# Reading a Helical Binder Interface on an ArsR-Family Regulator

The target is a bacterial DNA-binding transcriptional regulator of the ArsR family, a group of repressors that often release DNA when they sense metal ions. The sequence may be one domain of it.

Target sequence: MKTALGALGALSHESRLAAFRQLVQAGPDGMSVGELREKLELPPATLTAHLNVLRGASLVHDQREGRVIRVRANYLQMNALLAYLTENCCAGVETCTPAAACTPRPKGARR

The site is mostly helical. Target leucines, including L8, L11, L17, L82 and L85, form a greasy surface with F20, M78 and Y75. Beside it lies a polar edge with E14, R21, Q22 and Q25, and a loop carries S12 and H13.

The binder is an 87-residue minibinder that lays two helices across this site. In the starting design, helix 1 offers mostly nonpolar side chains, while helix 2 mixes phenylalanines with charged residues.

Starting binder sequence: SSEPYIRMLEFFIALLRVLLEFVESGEDELSLDFIKTFAKTIKKSIKEDKKEMKERGIDKEEILQRLMERAERLADKVEEAIKKAES

In silico complex, binder last:
Amino acid sequence: MKTALGALGALSHESRLAAFRQLVQAGPDGMSVGELREKLELPPATLTAHLNVLRGASLVHDQREGRVIRVRANYLQMNALLAYLTENCCAGVETCTPAAACTPRPKGARR
Amino acid sequence: SSEPYIRMLEFFIALLRVLLEFVESGEDELSLDFIKTFAKTIKKSIKEDKKEMKERGIDKEEILQRLMERAERLADKVEEAIKKAES
């Protein structure tokens, strides 16, 4: 839960969501920081700050390739986030709704 | 190819469903302002995806059209639900 809320916070900014979107669209190989900066047309320090937030939420990985840093979307974390967010919980209800209708149970069931 | 766009749209749909559930259920783990901002950010990203898909000539694939329509409808539902919660 805490990790999922952190990921939501990281994605709730226009530039950070745009960066993550570009990395997902680039596929498993990702993009260099230079390529990403050019695509987004962001100042270097601004992109660095946004990438640090995404890294802190485990939404991206780095790999150093000589002098170049390549950034990749963390598909395992993306899938884990989706699974957590769409987890169907039917405790305390007579019928279950589709998975997208379930809420987490942080405060206990109505029983 | 269209696969990355399908993946992103499915991700957006899942996020929007969760945001809608938070608003409709009255759960307060996320503020209404946060949910409003996030939904608007997702709507902007969907518009950018539509532009890019049109430029690549893939915007008319049935699966992408369905996913975009669903994502846009869910985003509108989130905004409407917030208005109800605020009134």

Every structure and every effect on binding here is computed by a structure prediction model, not measured. Each step edits the reference, the best design so far.

## Helix 2 at the polar edge

Problem: D49 sits on helix 2, facing the polar edge. The edit D49Q trades a negative charge for a longer, neutral amide. What happens to binding?

Solution: D49Q is predicted to be advantageous, and it joins the reference. D49 makes a salt bridge with the target's R21 and a hydrogen bond to its Q25; Q49 only grazes both. Nearby, the binder's E52 gains a hydrogen bond to Q25. One inference is that D49 crowds negative charge beside E48 and E52, which Q49 relieves.

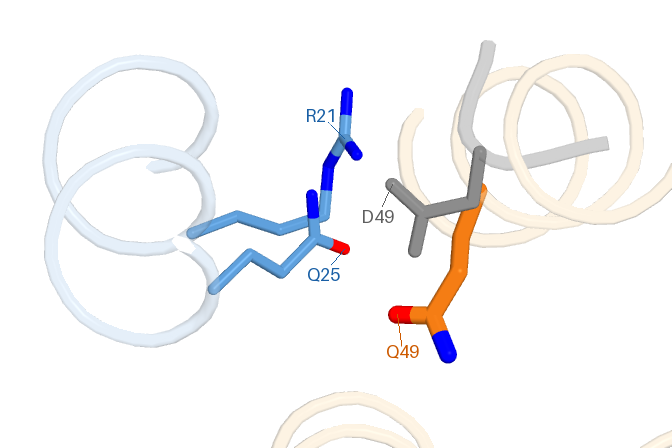
Close-up of D49Q, with the old side chain gray, the new one orange and target residues R21 and Q25 blue. Throughout, dashed lines are the polar contacts of just the one model drawn; only those that persist from model to model count as bonds in the text.

## Aromatic side chains on both helices

Problem: F12L + F38W changes one phenylalanine on each helix. Leucine is smaller and not aromatic; tryptophan is larger. Can the interface absorb both?

Solution: The pair is predicted to be severely damaging, so the reference stands. F12 lies against the target's L17 and R21, and F38 against L8, L11 and S12. The model cannot place the variant reliably, leaving no new contacts to compare. Poor fit of the new sizes is a plausible reason, but the two edits are not separated.

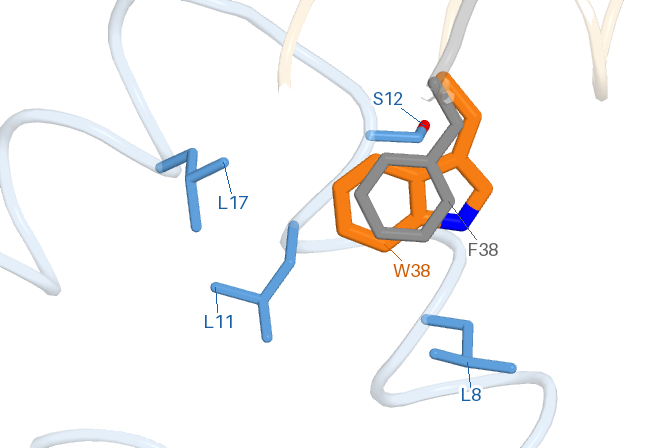
Close-up of F38W near target residues L8, L11, S12 and L17.

Problem: Y5 sits near the start of helix 1. Y5A cuts its aromatic side chain back to a methyl group. How much does the ring matter?

Solution: Computed binding goes down sharply, and the edit is dropped. Y5 covers the target's Q25, while the model finds no trustworthy placement for the A5 variant. Since this edit stands alone, the loss belongs to it, probably because the ring's broad surface is gone.

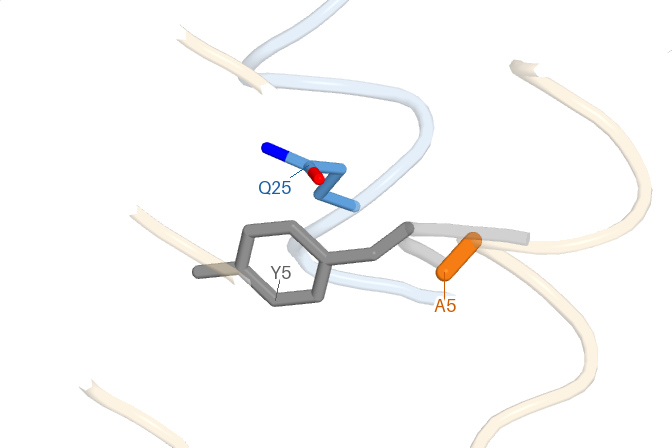
Close-up of Y5A near target residue Q25.

## The middle of helix 2

Problem: E21N + T41V removes a charge late in helix 1 and swaps a hydroxyl for a methyl group in helix 2. What does the pair do?

Solution: The modelled interface improves greatly, and both edits enter the reference. T41 touches the target's E14 and L17; V41 keeps those and adds S12 and H13. Position 21 has no steady target contact before or after. Valine's nonpolar surface may suit L17, but the pair leaves the credit shared.

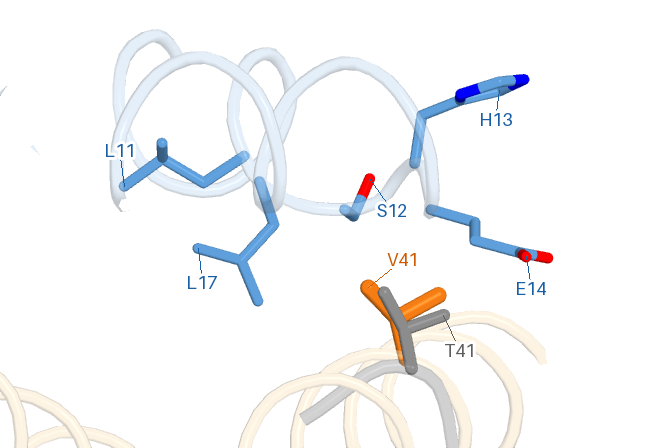
Close-up of T41V near target residues L11, S12, H13, E14 and L17.

Problem: S45 is one turn further along helix 2. S45D gives it a negative charge, with the target's positive R21 close by. Does that help?

Solution: The variant is expected to be a much weaker binder, and S45 stays. S45 touches L17 and hydrogen-bonds to R21. D45 does form a salt bridge with R21, but F12 loses its contact with R21 and E52 its hydrogen bond to Q25. The new bond may cost more in neighboring contacts than it returns.

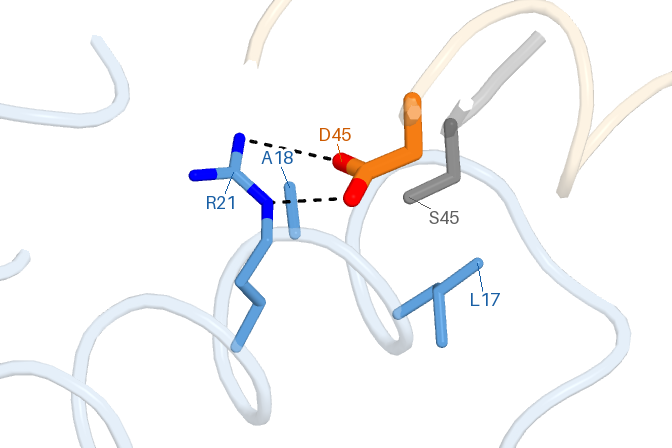
Close-up of S45D near target residues L17, A18 and R21.

Problem: K44M + E48A strips two charges from helix 2, leaving nonpolar side chains. Does this edge need its charges?

Solution: The pair is predicted to be strongly harmful and is not kept. K44 pairs with the target's E14 through a salt bridge, while E48 has only slight contact with R21. The variant's pose is too uncertain to read. Losing the opposite charge beside E14 is a likely factor, though E48A could contribute.

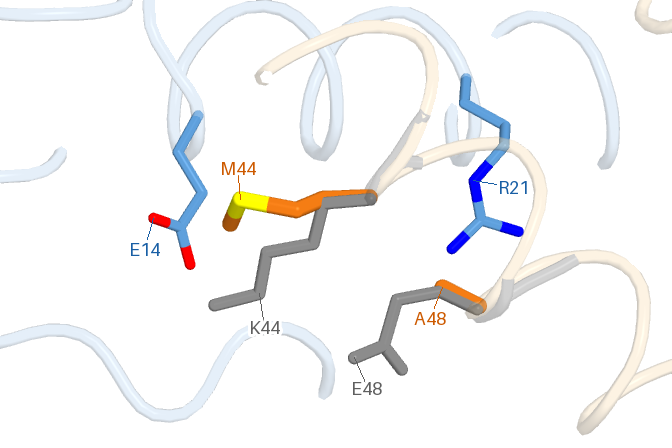
Close-up of K44M + E48A, laid onto the reference pose, near target residues E14 and R21.

Problem: Y5Q + E52S works at both ends of the polar edge, replacing a ring with an amide and an acid with a small hydroxyl. Will polar substitutes do?

Solution: Computed binding falls steeply, so Y5 and E52 remain. Y5 covers Q25, and E52 holds a salt bridge with R21 plus hydrogen bonds to Q22 and Q25. The variant gets no dependable pose. Serine cannot replace the acid's charge, and glutamine has no ring; either loss could be responsible.

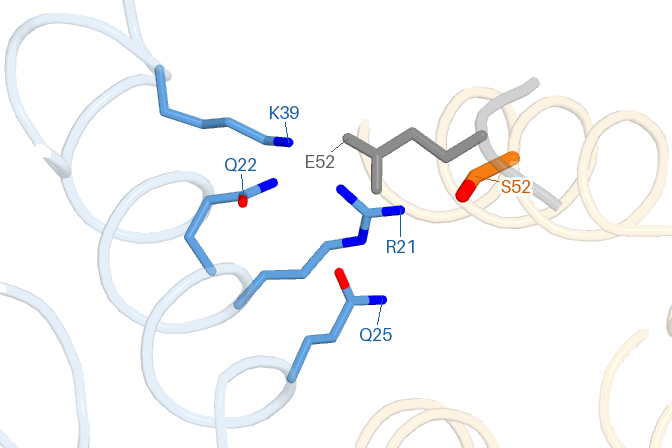
Close-up of E52S near target residues R21, Q22, Q25 and K39.

## Helix ends and the edge of helix 1

Problem: P4G + T37N edits the start of helix 1 and the early part of helix 2. Proline becomes the smallest residue, and threonine becomes an amide. What changes?

Solution: The pair is predicted to be helpful, and it becomes part of the reference. G4 has less contact with Q25 than P4 had, while N37 hydrogen-bonds to the backbone of the target's S12. R7 now reaches V24, A14 reaches L82 and N21 reaches C89, though R7 loses its hydrogen bond to N79. The new polar bond may help, but the edits are not isolated.

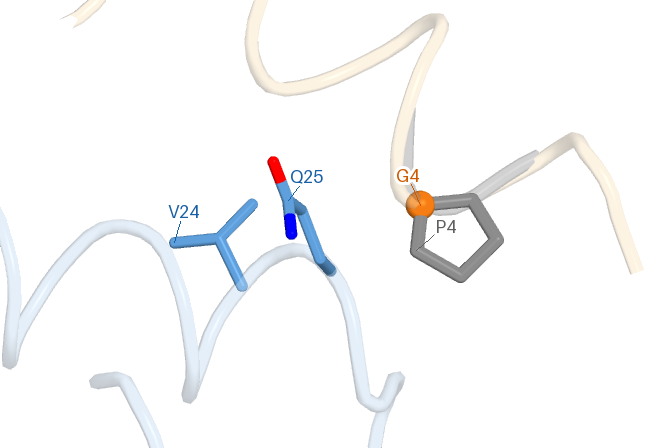
Close-up of P4G near target residues V24 and Q25.

Problem: N21F + E24D puts a large ring late in helix 1 and shortens a nearby acid. Does the extra surface pay?

Solution: Computed binding is essentially unchanged, and the reference stays as it is. N21 touches the target's C89; F21 adds C102 and P104. Position 24 has no steady contact either way, and L30 loses its touch on L8. More contact here does not translate into a predicted gain.

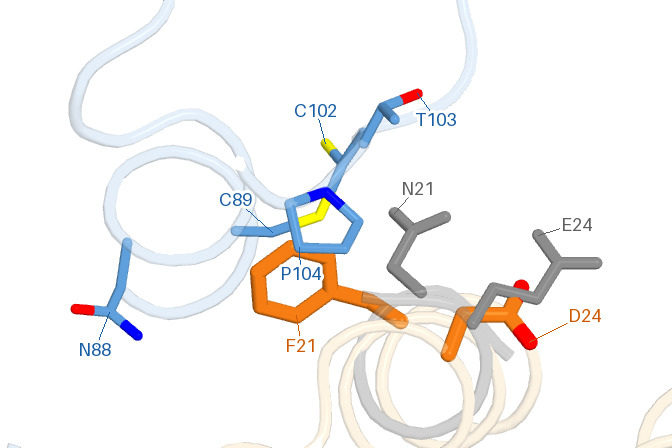
Close-up of N21F + E24D near target residues N88, C89, C102, T103 and P104.

Problem: Y5F returns to the start of helix 1, removing only the tyrosine's hydroxyl. Is that group needed?

Solution: The edit is predicted to be tolerated, with no real change, and Y5 is retained. Both side chains lie against Q25. Beside the steep predicted loss with Y5A, this suggests that the ring matters and the hydroxyl is dispensable.

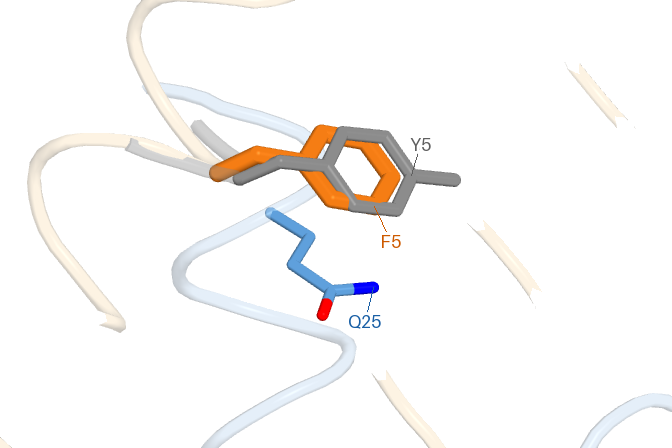
Close-up of Y5F near target residue Q25.

## The leucine-rich face

Problem: R7K + L15E keeps a positive charge at position 7 but puts a negative one at position 15, both on helix 1. Can this face take it?

Solution: The modelled interface deteriorates badly, and neither edit is adopted. R7 rests on the target's V24 and Y75, and L15 on L82. No reliable pose emerges for the variant. An acid is a poor match for a leucine, which may explain the drop, though R7K is not tested separately.

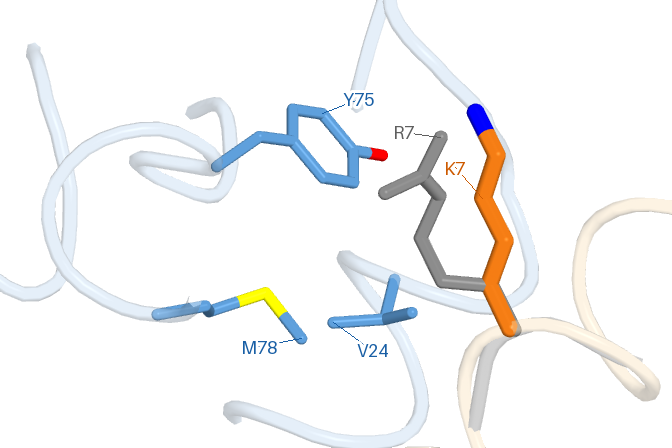
Close-up of R7K, laid onto the reference pose, near target residues V24, Y75 and M78.

Problem: I42 lies in the middle of helix 2. I42F swaps a branched side chain for a bulkier ring. Does more greasy surface help?

Solution: It is predicted to be highly damaging, and I42 stays. I42 only brushes L17, while F42 reaches both L11 and L17. Yet the whole pose shifts, and F12 loses R21, A14 loses L82 and N21 loses C89. The ring is probably too large for this spot.

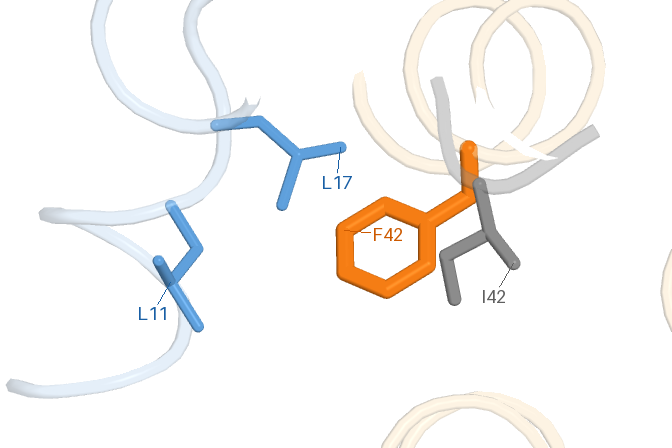
Close-up of I42F near target residues L11 and L17.

Problem: A14F + Q49S enlarges a helix 1 residue and shortens a helix 2 one. How does the trade come out?

Solution: The variant is expected to be a weaker binder, and the reference holds. F14 touches L82, just as A14 does, so its bulk gains no new partner. S49 keeps a hydrogen bond to Q25 but loses Q49's contact with R21. That shorter reach may matter, but the pair hides each edit's share.

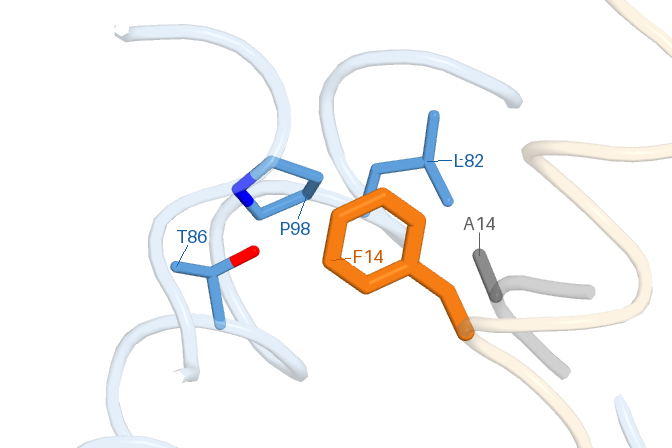
Close-up of A14F near target residues L82, T86 and P98.

## Back to the polar edge

Problem: G4A + Q49E adds a methyl group at the start of helix 1 and a negative charge on helix 2. Is an acid welcome at 49?

Solution: Computed binding drops heavily, and the edits are left out. A4 settles on Q25, and E49 forms a salt bridge with R21. However, the pose shifts, R7 loses V24, V41 loses S12 and S45 loses its hydrogen bond to R21. As with D49, crowding among acids is a possible reason; G4A may also play a part.

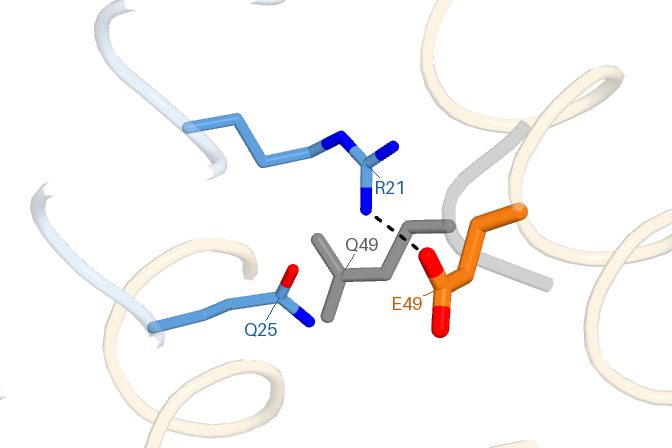
Close-up of Q49E near target residues R21 and Q25.

Problem: R7M replaces a positive charge on helix 1 with a flexible nonpolar chain. Is the charge necessary?

Solution: The edit is predicted to be harmless but brings no gain, so R7 remains. R7 touches V24 and Y75; M7 keeps both and adds M78. A14 and L30 lose their contacts with L82 and L8. Nonpolar contact appears sufficient here.

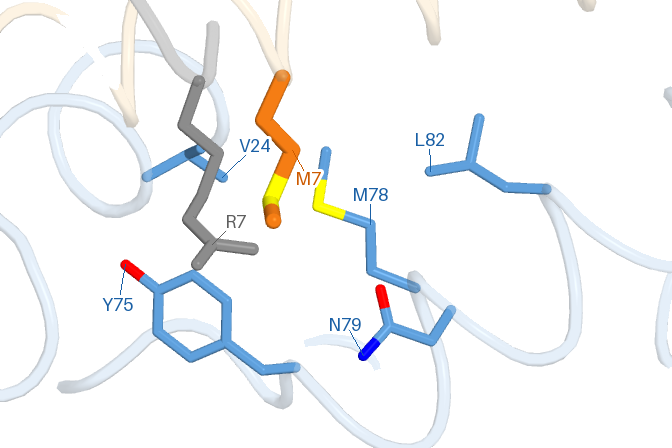
Close-up of R7M near target residues V24, Y75, M78, N79 and L82.

Problem: F11G removes an entire aromatic side chain from the middle of helix 1's contact face. Can its neighbors compensate?

Solution: The edit is predicted to be profoundly harmful, and F11 is kept. F11 touches L11, F20, M78 and L82 on the target, and the model has no confidence in where the G11 variant sits. Glycine has no side chain to cover those nonpolar residues, a likely reason for the loss.

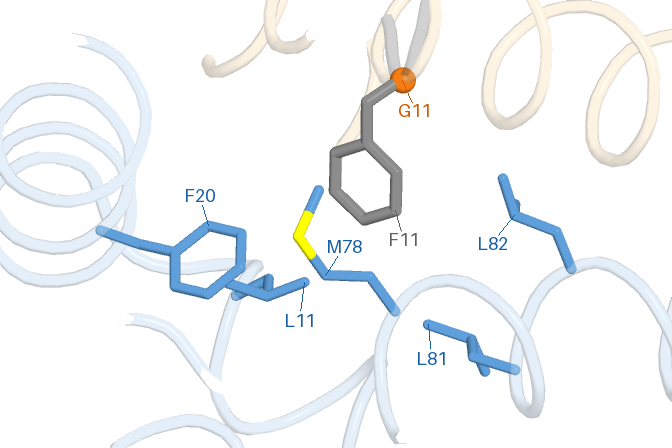
Close-up of F11G, laid onto the reference pose, near target residues L11, F20, M78, L81 and L82.

Problem: S45E + E48D lengthens one helix 2 side chain into an acid and shortens another acid. How does R21 respond?

Solution: Binding is computed to stay level, and the reference is unchanged. E45 forms a salt bridge with R21 and touches L17 and A18, while D48 loses E48's salt bridge. One charge contact may replace the other. S45D fares much worse, so charge alone does not decide position 45.

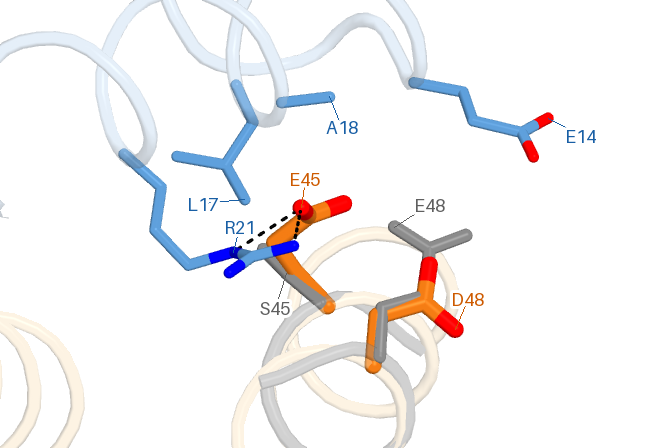
Close-up of S45E + E48D near target residues E14, L17, A18 and R21.

Problem: E48D now stands alone, keeping the charge but shortening its reach. Does the length count?

Solution: The shorter acid is predicted to be tolerated, with no meaningful change, and E48 stays. Its salt bridge with R21 fades to a light touch. E52 still pairs with R21, which may soften the loss.

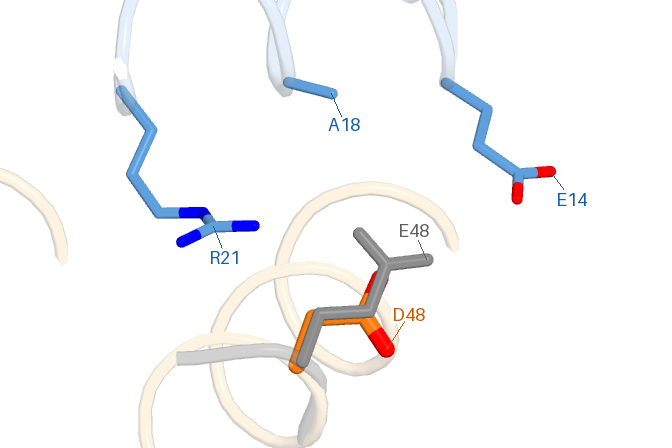
Close-up of E48D near target residues E14, A18 and R21.

Problem: E48N + Q49H removes the acid at 48 and places an aromatic ring at 49. Can neutral polar groups hold this edge?

Solution: The modelled interface deteriorates, and the reference survives. N48 scarcely meets R21, while H49 keeps contact with R21 and Q25 and adds a hydrogen bond to Q25. The pose shifts, and F12 loses L17. Missing charge at 48 may contribute, but the edits are not separated.

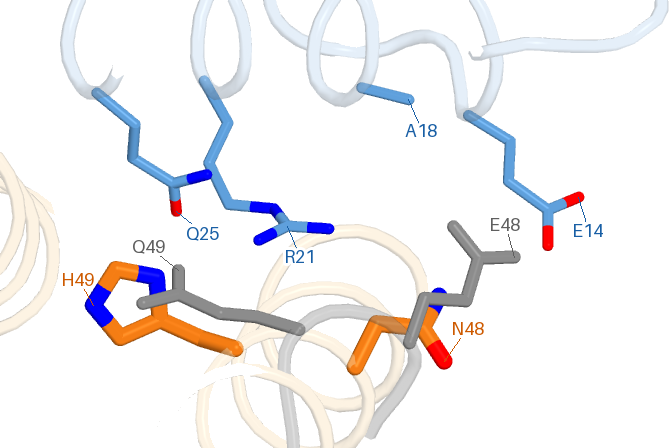
Close-up of E48N + Q49H near target residues E14, A18, R21 and Q25.

## The best design and what the target wants

The best design carries D49Q, E21N, T41V, P4G and T37N, and is predicted to bind far more strongly than the start.

Final binder sequence: SSEGYIRMLEFFIALLRVLLNFVESGEDELSLDFIKNFAKVIKKSIKEQKKEMKERGIDKEEILQRLMERAERLADKVEEAIKKAES

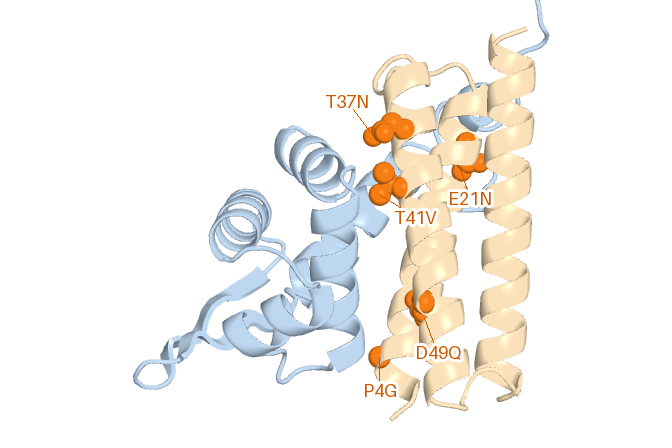
The whole final complex, with the target pale blue, the binder pale orange and the side chains that differ from the start as orange spheres.

On helix 1, the predictions favor an aromatic ring at 5, where Y and F serve equally, and a large nonpolar side chain at 11. Position 7 accepts R or M. Keeping F12 and F38 is prudent, as is keeping L15 nonpolar, though those warnings come from paired edits.

On helix 2, I42 should not grow into phenylalanine. V41 is part of a strongly favored pair, as N37 is of a helpful one. At the polar edge, keep K44 facing E14 and E52 facing R21, with the caution that both were tested only in pairs. Position 48 accepts E or D, and neutral Q49 is favored over D49. S45 is a safe choice: D is harmful there, while E is tolerated alongside E48D.

Above all, avoid judging an edit by its new contacts alone. S45D gains a salt bridge and I42F gains nonpolar contact, yet both are predicted to weaken binding as neighboring contacts disappear.